# Nanobody recognition of a putative Se/S carrier protein-like domain

The target is a putative Se/S carrier protein-like domain-containing protein from Eubacteriales.

Target sequence: MPEYVVLFYTHSGAIKFDRKAKKKGCRAELMPVPRKLSSNCGVSAKIQLDGSIHELIDDEIEKIYLICEKEYQLTYSHE

Starting nanobody, numbered sequentially along the chain: DVQLQASGGGSVQAGGSLRLSCVASQNFLPSYIMGWYRQVPGSQRERVALIISGYTLYAGSVEGRFTISRDNAKNSIYLQMNNLKPEDSAVYYCRAFDDGDYWGQGTQVTVSS

Co-folded model of the target and the binder:
């Protein structure tokens, strides 16, 4: 089952994502942004789902990385 | 390093109340995400409540019964637990994170029927 790390522009974006994931039957884990992905402080969400992560994308999401064998692969960037 | 000290656990009968406190050894920035997690033996820690920038999030099993609050002047968060049930029995941990990720040592809550 694919696992992703989602980065947000704001804390409110992370809260919105957590609530949206819960409504879709998914569980998001809110955590610090991994240092490999950003030197900035912030909150990220880790999520596993068997469907398309794109159904959860909104304009509060900055980036999404796929976790594959200890590495992060950028799969979405807002710009 | 930031150290978190949780307290206020204990034994109560079902329907009772407890208030947990968690104090930090240093001032936290207002931007820190703080919250409470709980763990029963043999299970993963589960999220109970979070405060993020003044917003609150609760697990469905505790919504309406538990209230998280934050006092930045005292570097503390609290968990008011009302109408406690035996399934609320667990070790409760406070957590603070932003650029770091800090956990308290936990406080035992035991609810008997």
């Amino acid at each position: 089952m694919p696992e992703y790390v989602v980065l947000f522009y704001t804390h409110s974006g992370a809260i919105k994502f957590d609530r949206k994931a819960k409504k879709k039957g998914c569980r998001a884990e809110l955590m610090p942004v991994p240092r490999k992905l950003s030197s900035n402080c912030g909150v990220s969400a880790k999520i596993q789902l068997d469907g398309s992560i794109h159904e959860l994308i909104d304009d509060e999401i900055e980036k999404i990385y796929l976790i594959c064998e200890k590495e992060y692969q950028l799969t979405y960037s807002h710009e | 390093d930031v150290q978190l000290q949780a307290s206020g656990g204990g034994s109560v009968q079902a329907g009772g109340s407890l208030r947990l406190s968690c104090v930090a050894s240093q001032n936290f920035l207002p931007s820190y995400i703080m919250g409470w997690y709980r763990q029963v033996p043999g299970s993963q820690r589960e999220r109970v409540a979070l405060i993020i920038s003044g917003y609150t999030l609760y697990a469905g099993s505790v919504e309406g019964r538990f209230t998280i609050s934050r006092d930045n002047a005292k570097n503390s968060i609290y968990l008011q637990m009302n109408n406690l049930k035996p399934e609320d029995s667990a070790v409760y941990y406070c957590r603070a994170f932003d650029d770091g990720d800090y956990w308290g040592q936990g406080t035992q809550v035991t609810v008997s029927s």

Nothing here is measured in a laboratory: all structures and outcomes are computed predictions.

## S31F+D99Y

The predicted call for S31F+D99Y is no real change in binding. In the binder's CDR1, S31 grazes target H11, whereas F31 finds no lasting partner. In CDR3, Y99 rests against target C41 just as D99 does. Binder Y32 and Y55 gain contacts with target G42 and S12, to no net benefit. The starting design remains the reference, the design to beat.

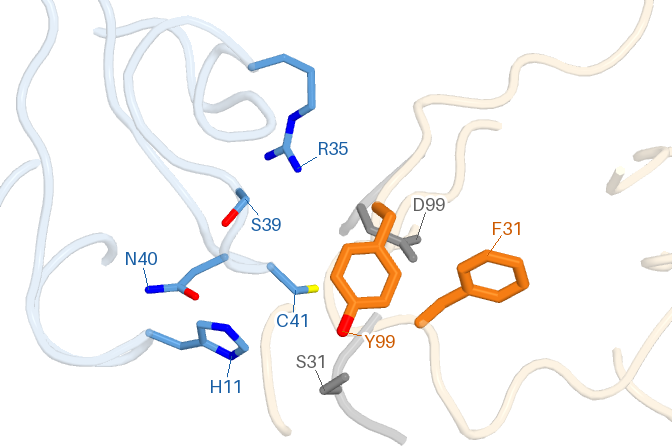
S31F+D99Y near target H11, R35 and C41, with old side chains gray, new ones orange and target residues blue. The close-ups each come from a single predicted structure, whose polar contacts are dashed; the text follows the consensus of the predictions, so the two can differ.

## R95M+D98W

R95M+D98W appears to compromise binding in the prediction. Both CDR3 residues touch the target lightly in the reference, R95 along L30, M31 and P32, and D98 near H11 and G42. The mutant trades both charges for hydrophobic groups and cannot be placed reliably, so its new contacts are unknown.

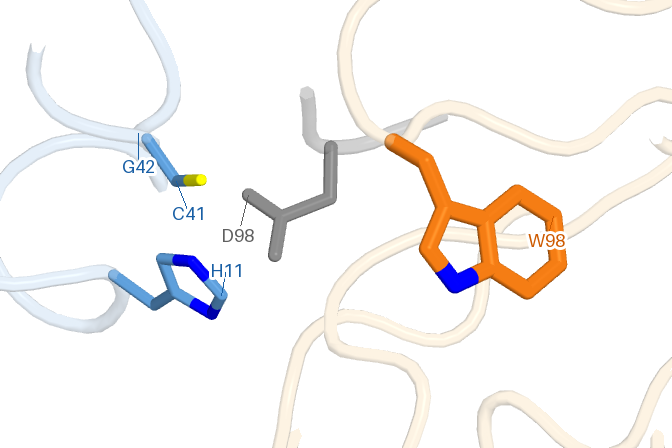
D98W, overlaid on the reference pose, near target H11, C41 and G42.

## R95G+D101N

Binding-wise, the R95G+D101N mutant is predicted to be impaired. Glycine removes the side chain at 95, and asparagine neutralizes D101, which lies against target P32. No dependable pose emerges. The recurring loss of R95 suggests that it matters more than its light contacts imply.

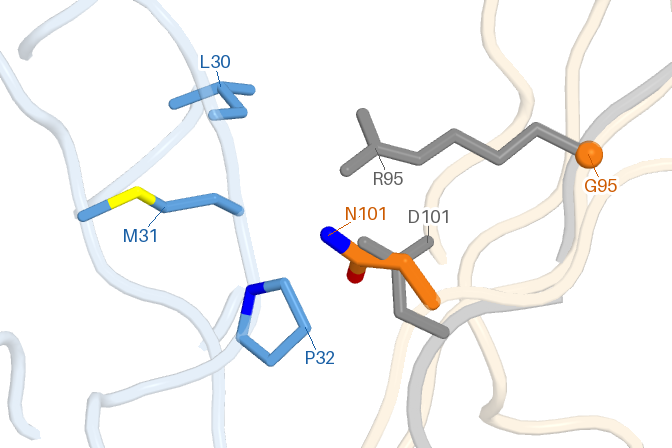
R95G+D101N, overlaid on the reference pose, beside target L30, M31 and P32.

## I52L+D98N

For I52L+D98N, the prediction is reduced binding. In CDR2, I52 sits against H11 and I15 of a target helix. Leucine moves the side chain's branch point, while N98 keeps aspartate's shape without its charge. Both changes are conservative, yet the mutant's placement is uncertain and neither can be singled out.

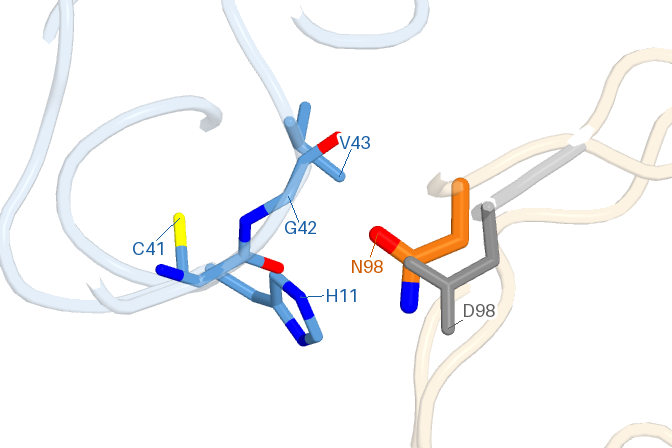
D98N near target H11, C41, G42 and V43.

## Y55W+G100M

Y55W+G100M appears neutral in the prediction. Tryptophan enlarges the CDR2 ring that leans on target I15, and methionine adds a side chain where CDR3 skims target P32. The modelled pose is too uncertain to show what either does, and the reference stands.

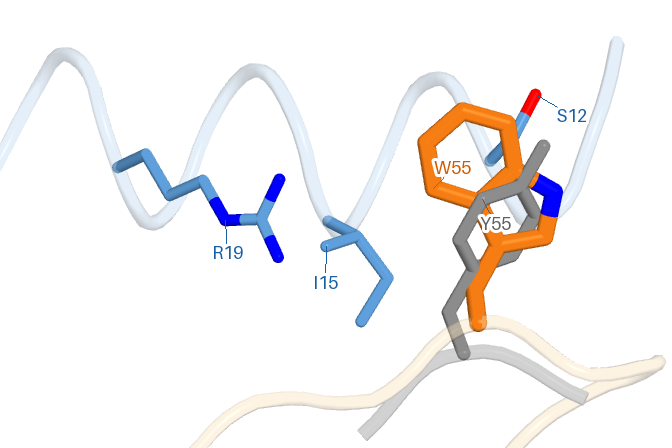
Y55W near target S12, I15 and R19.

## I52V+R95Q

The I52V+R95Q mutant is predicted to bind less well. Valine offers target H11 and I15 less surface than isoleucine, and glutamine is shorter than arginine and uncharged. Either loss could matter, but there is no trustworthy pose to distinguish them.

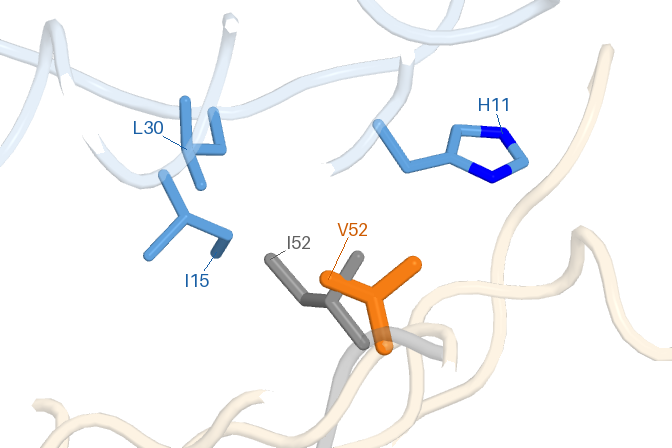
I52V near target H11, I15 and L30.

## L50R+Y55F

The predicted call for L50R+Y55F is weaker binding. In CDR2, L50 makes a hydrophobic contact with L30 on a target strand, plausibly a poor place for arginine's charge. F55 keeps the ring that meets target I15 but drops its hydroxyl. The complex is poorly defined, so the cause remains open.

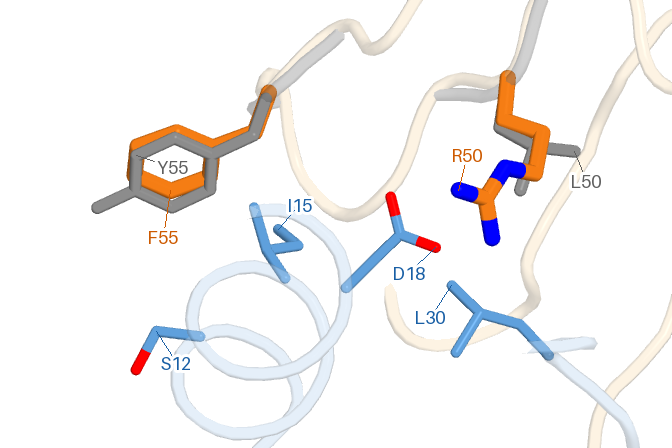
L50R+Y55F, overlaid on the reference pose, near target S12, I15, D18 and L30.

## I52Y+G100V

I52Y+G100V appears to weaken predicted binding. Tyrosine replaces the aliphatic group facing target H11 and I15 with a hydroxyl-bearing ring. Valine restricts the flexible backbone near target P32. With no reliable placement, the ring, its hydroxyl and the stiffer loop all remain possible causes.

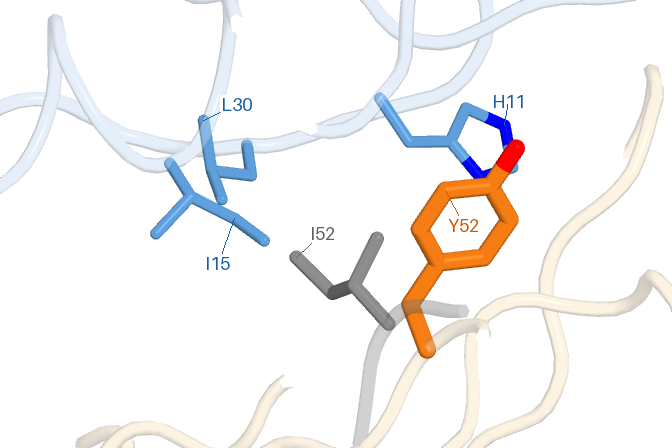
I52Y near target H11, I15 and L30.

## I33Y+Y58E

Binding-wise, I33Y+Y58E is predicted to be essentially unchanged. In CDR1, I33 contacts target V43. Y33 keeps that contact and reaches target H11, lying against it and hydrogen bonding to it, backbone included. E58, like Y58, only brushes target K22, while binder Y55 picks up target S12. The richer contacts bring no clear gain, and the mutations are not kept.

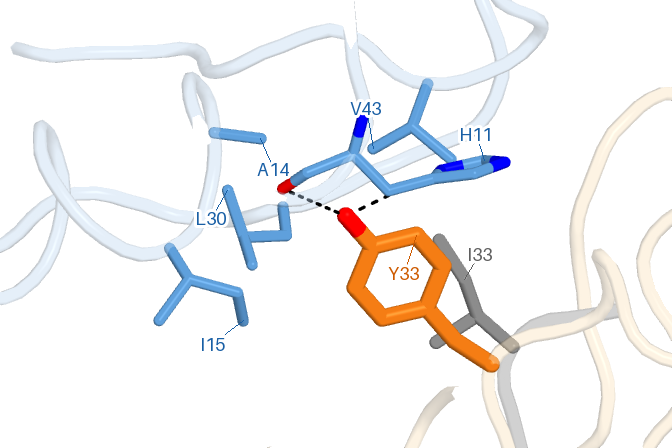
I33Y among target H11, I15, L30 and V43.

## Y55I+F97Y

For Y55I+F97Y, the call is a drop in predicted binding. Isoleucine replaces the ring beside target I15. In CDR3, F97 covers the nonpolar target stretch L30, M31 and P32, where tyrosine's hydroxyl might lack a partner. This is conjecture, since the mutant has no well-defined pose.

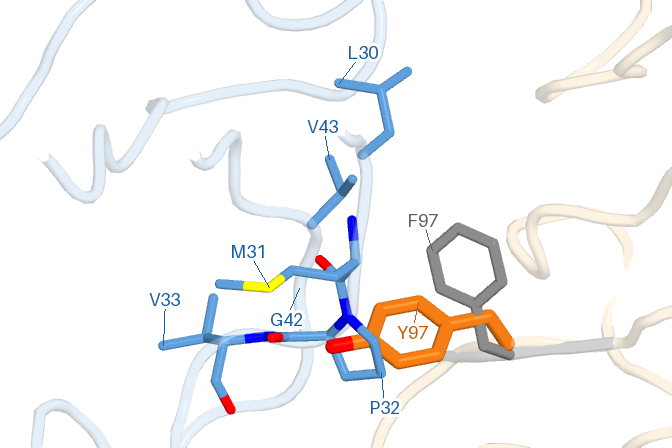
F97Y, overlaid on the reference pose, near target L30, M31, P32 and V43.

## I33W+D101Y

I33W+D101Y appears to compromise binding as modelled. Large aromatic groups replace I33, next to target V43, and D101, next to target P32. Tyrosine fits at 33, so tryptophan may exceed the space, or the fault may lie at 101. The uncertain structure cannot settle this.

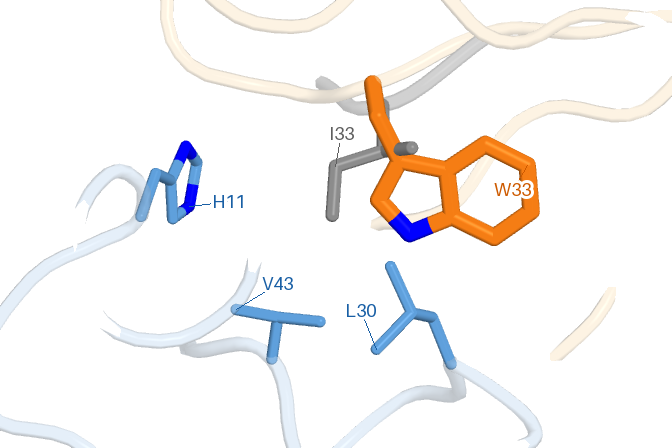
I33W, overlaid on the reference pose, near target H11, L30 and V43.

## I52F+L57I

Binding-wise, the I52F+L57I mutant is predicted to be improved. F52 retains the contacts with target H11 and I15, presenting a broad, flat face without tyrosine's hydroxyl. Nearby in CDR2, L57 meets target I15 and R19, whereas I57 meets I15 and D18. A closer fit to the helix is a reasonable inference, though the credit cannot be divided. This mutant becomes the reference.

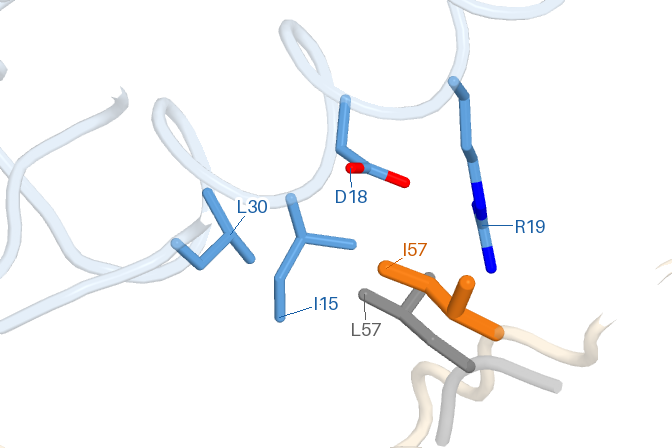
L57I near target I15, D18, R19 and L30.

## Y55Q+R95M

The predicted call for Y55Q+R95M is sharply reduced binding. In the new reference, binder R95 forms a salt bridge with target E29 and a hydrogen bond to the backbone of target L30. Methionine's side chain can supply neither. Glutamine also removes the ring lying against target S12 and I15. No credible pose results, and the decline matches every earlier replacement of R95.

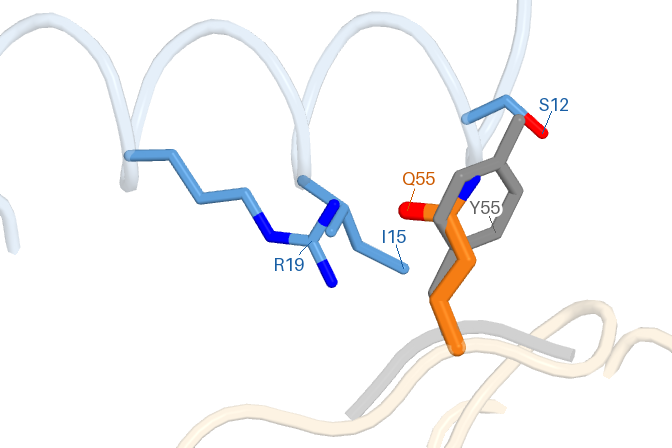
Y55Q, overlaid on the reference pose, near target S12, I15 and R19.

## I33F+D99M

I33F+D99M appears to boost predicted binding. In the reference, I33 touches target H11 and V43. F33 extends this to target I15, bridging helix and strand with a nonpolar ring. M99, like D99, only skirts target P32 and G42. The contacts point to F33 as the likelier contributor, without isolating it. Both mutations enter the reference.

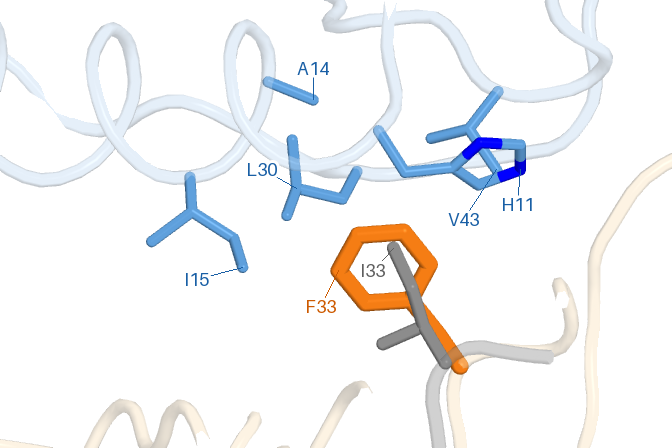
I33F among target H11, I15, L30 and V43.

## F33R+Y55V+Y58A

The F33R+Y55V+Y58A mutant is predicted to be severely impaired. Arginine brings charge to the largely nonpolar site formed by target H11, I15 and V43. Valine shrinks the group facing I15, and alanine truncates Y58, whose backbone hydrogen bonds to target K22. Losing all these rings plausibly strips away much of the fit, although the mutant's position is unresolved.

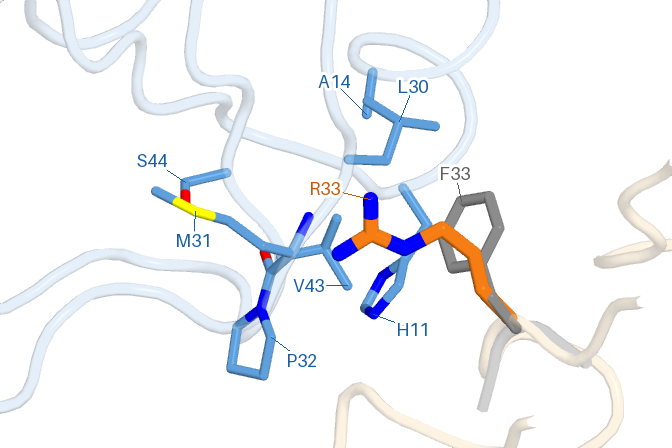
F33R, overlaid on the reference pose, near target H11, L30, P32 and V43.

## P30S+M99N

For P30S+M99N, the prediction is a large loss of binding. Neither proline nor serine at CDR1 position 30 holds a target contact. N99 leaves the edge of target P32 and G42 to lie against target R35 and hydrogen bond with it.

The binder also settles differently. Its F33 moves from target H11 and I15 to M31 and P32, its F52 reaches target L30, and its S31 loses a backbone hydrogen bond to H11. The new contacts evidently do not repay the loosened hold on the helix.

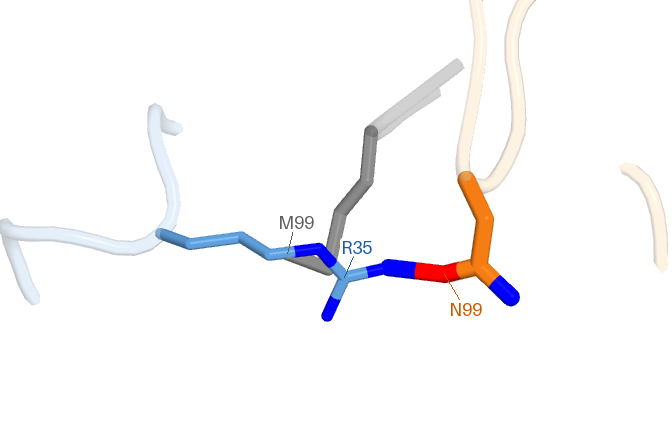
M99N beside target R35, with the earlier binder overlaid on the new pose.

## Y55P+A59L+G100N

Y55P+A59L+G100N appears to strengthen binding in the prediction. P55 keeps tyrosine's contact with target I15. Position 59 stays clear of the target, and N100, like glycine, only grazes target P32. These contacts do not explain the gain, though proline may hold CDR2 in a useful shape. All three mutations pass into the reference.

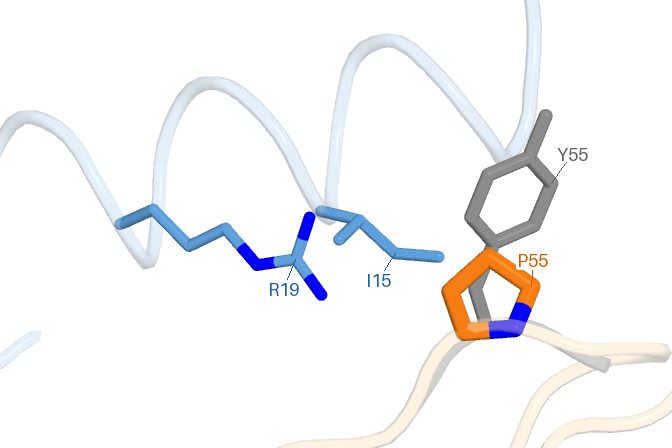
Y55P near target I15 and R19.

## L59A+M99N

Binding-wise, L59A+M99N is predicted to be improved, and it becomes the reference. Position 59 reverts to alanine, still away from the target. N99 stays at the margin of target P32 and G42, while binder I57 regains contact with target I15, so the benefit may be indirect. Because M99N is accommodated here, the earlier large loss may reflect P30S, with proline supporting CDR1. The backgrounds differ, however.

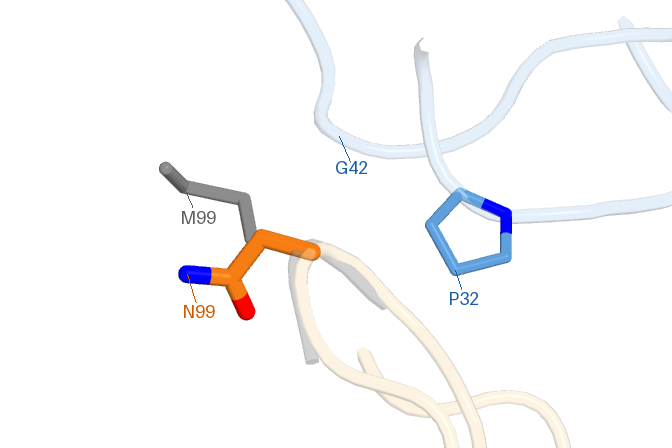
M99N near target P32 and G42.

## S53Y+P55N

The predicted call for S53Y+P55N is reduced binding. In the reference, S53 of CDR2 has no persistent partner, whereas Y53 lies against target H11, C41, G42 and V43. N55 keeps proline's contact with target I15 and adds a hydrogen bond to H11.

Yet the binder is displaced much as with P30S+M99N. Its F33 exchanges target H11 and I15 for M31 and P32, F52 reaches L30, and S31 loses its bond to H11. Tyrosine may be competing for the site that F33 occupies. The reference is retained.

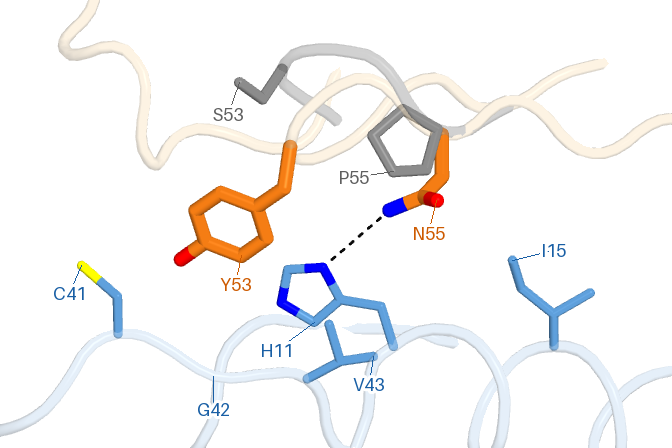
S53Y+P55N near target H11, I15, C41, G42 and V43, with the earlier binder overlaid on the new pose.

## The resulting design

The best design carries I33F+I52F+Y55P+L57I+D99N+G100N. It is predicted to bind far better than the starting nanobody, with a confidently modelled interface.

Its sequence: DVQLQASGGGSVQAGGSLRLSCVASQNFLPSYFMGWYRQVPGSQRERVALIFSGPTIYAGSVEGRFTISRDNAKNSIYLQMNNLKPEDSAVYYCRAFDNNDYWGQGTQVTVSS

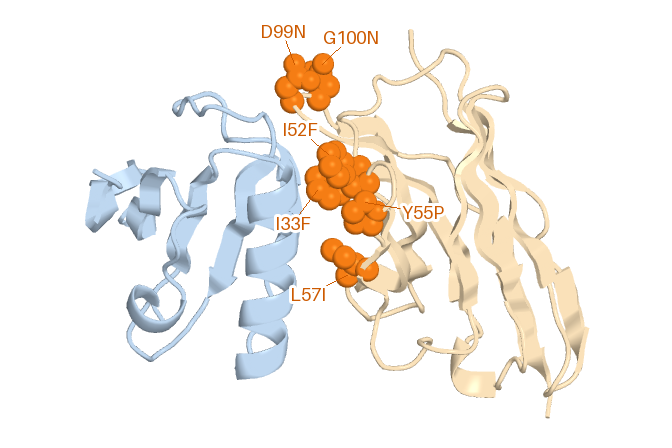
The final complex, with the target pale blue, the binder pale orange and side chains that differ from the start as orange spheres.

## What the target asks of a binder

The predictions favor nonpolar coverage of the target's helix at H11 and I15 and its strands at L30, M31, P32 and V43. Phenylalanine at binder position 33 spans both surfaces. F52, P55 and I57 line the helix, while F97 covers the strands and D101 adjoins P32.

Polar contacts surround this core. Binder R47 forms a salt bridge with target D18, R95 hydrogen bonds to the backbone of target L30, and D98 to target H11. The backbones of binder S31, T56 and Y58 bond to target H11, R19 and K22, respectively. Peripheral positions 99 and 100 accept asparagine.

The predictions disfavor every mutant that replaces R95, as well as those with arginine at 33 or 50, tryptophan at 33, or tyrosine at 52, 53 or 97. Each of these comes with another mutation, so the cautions are inferences. They also argue for keeping P30, and against new contacts that come at the cost of pulling F33 away from target H11 and I15.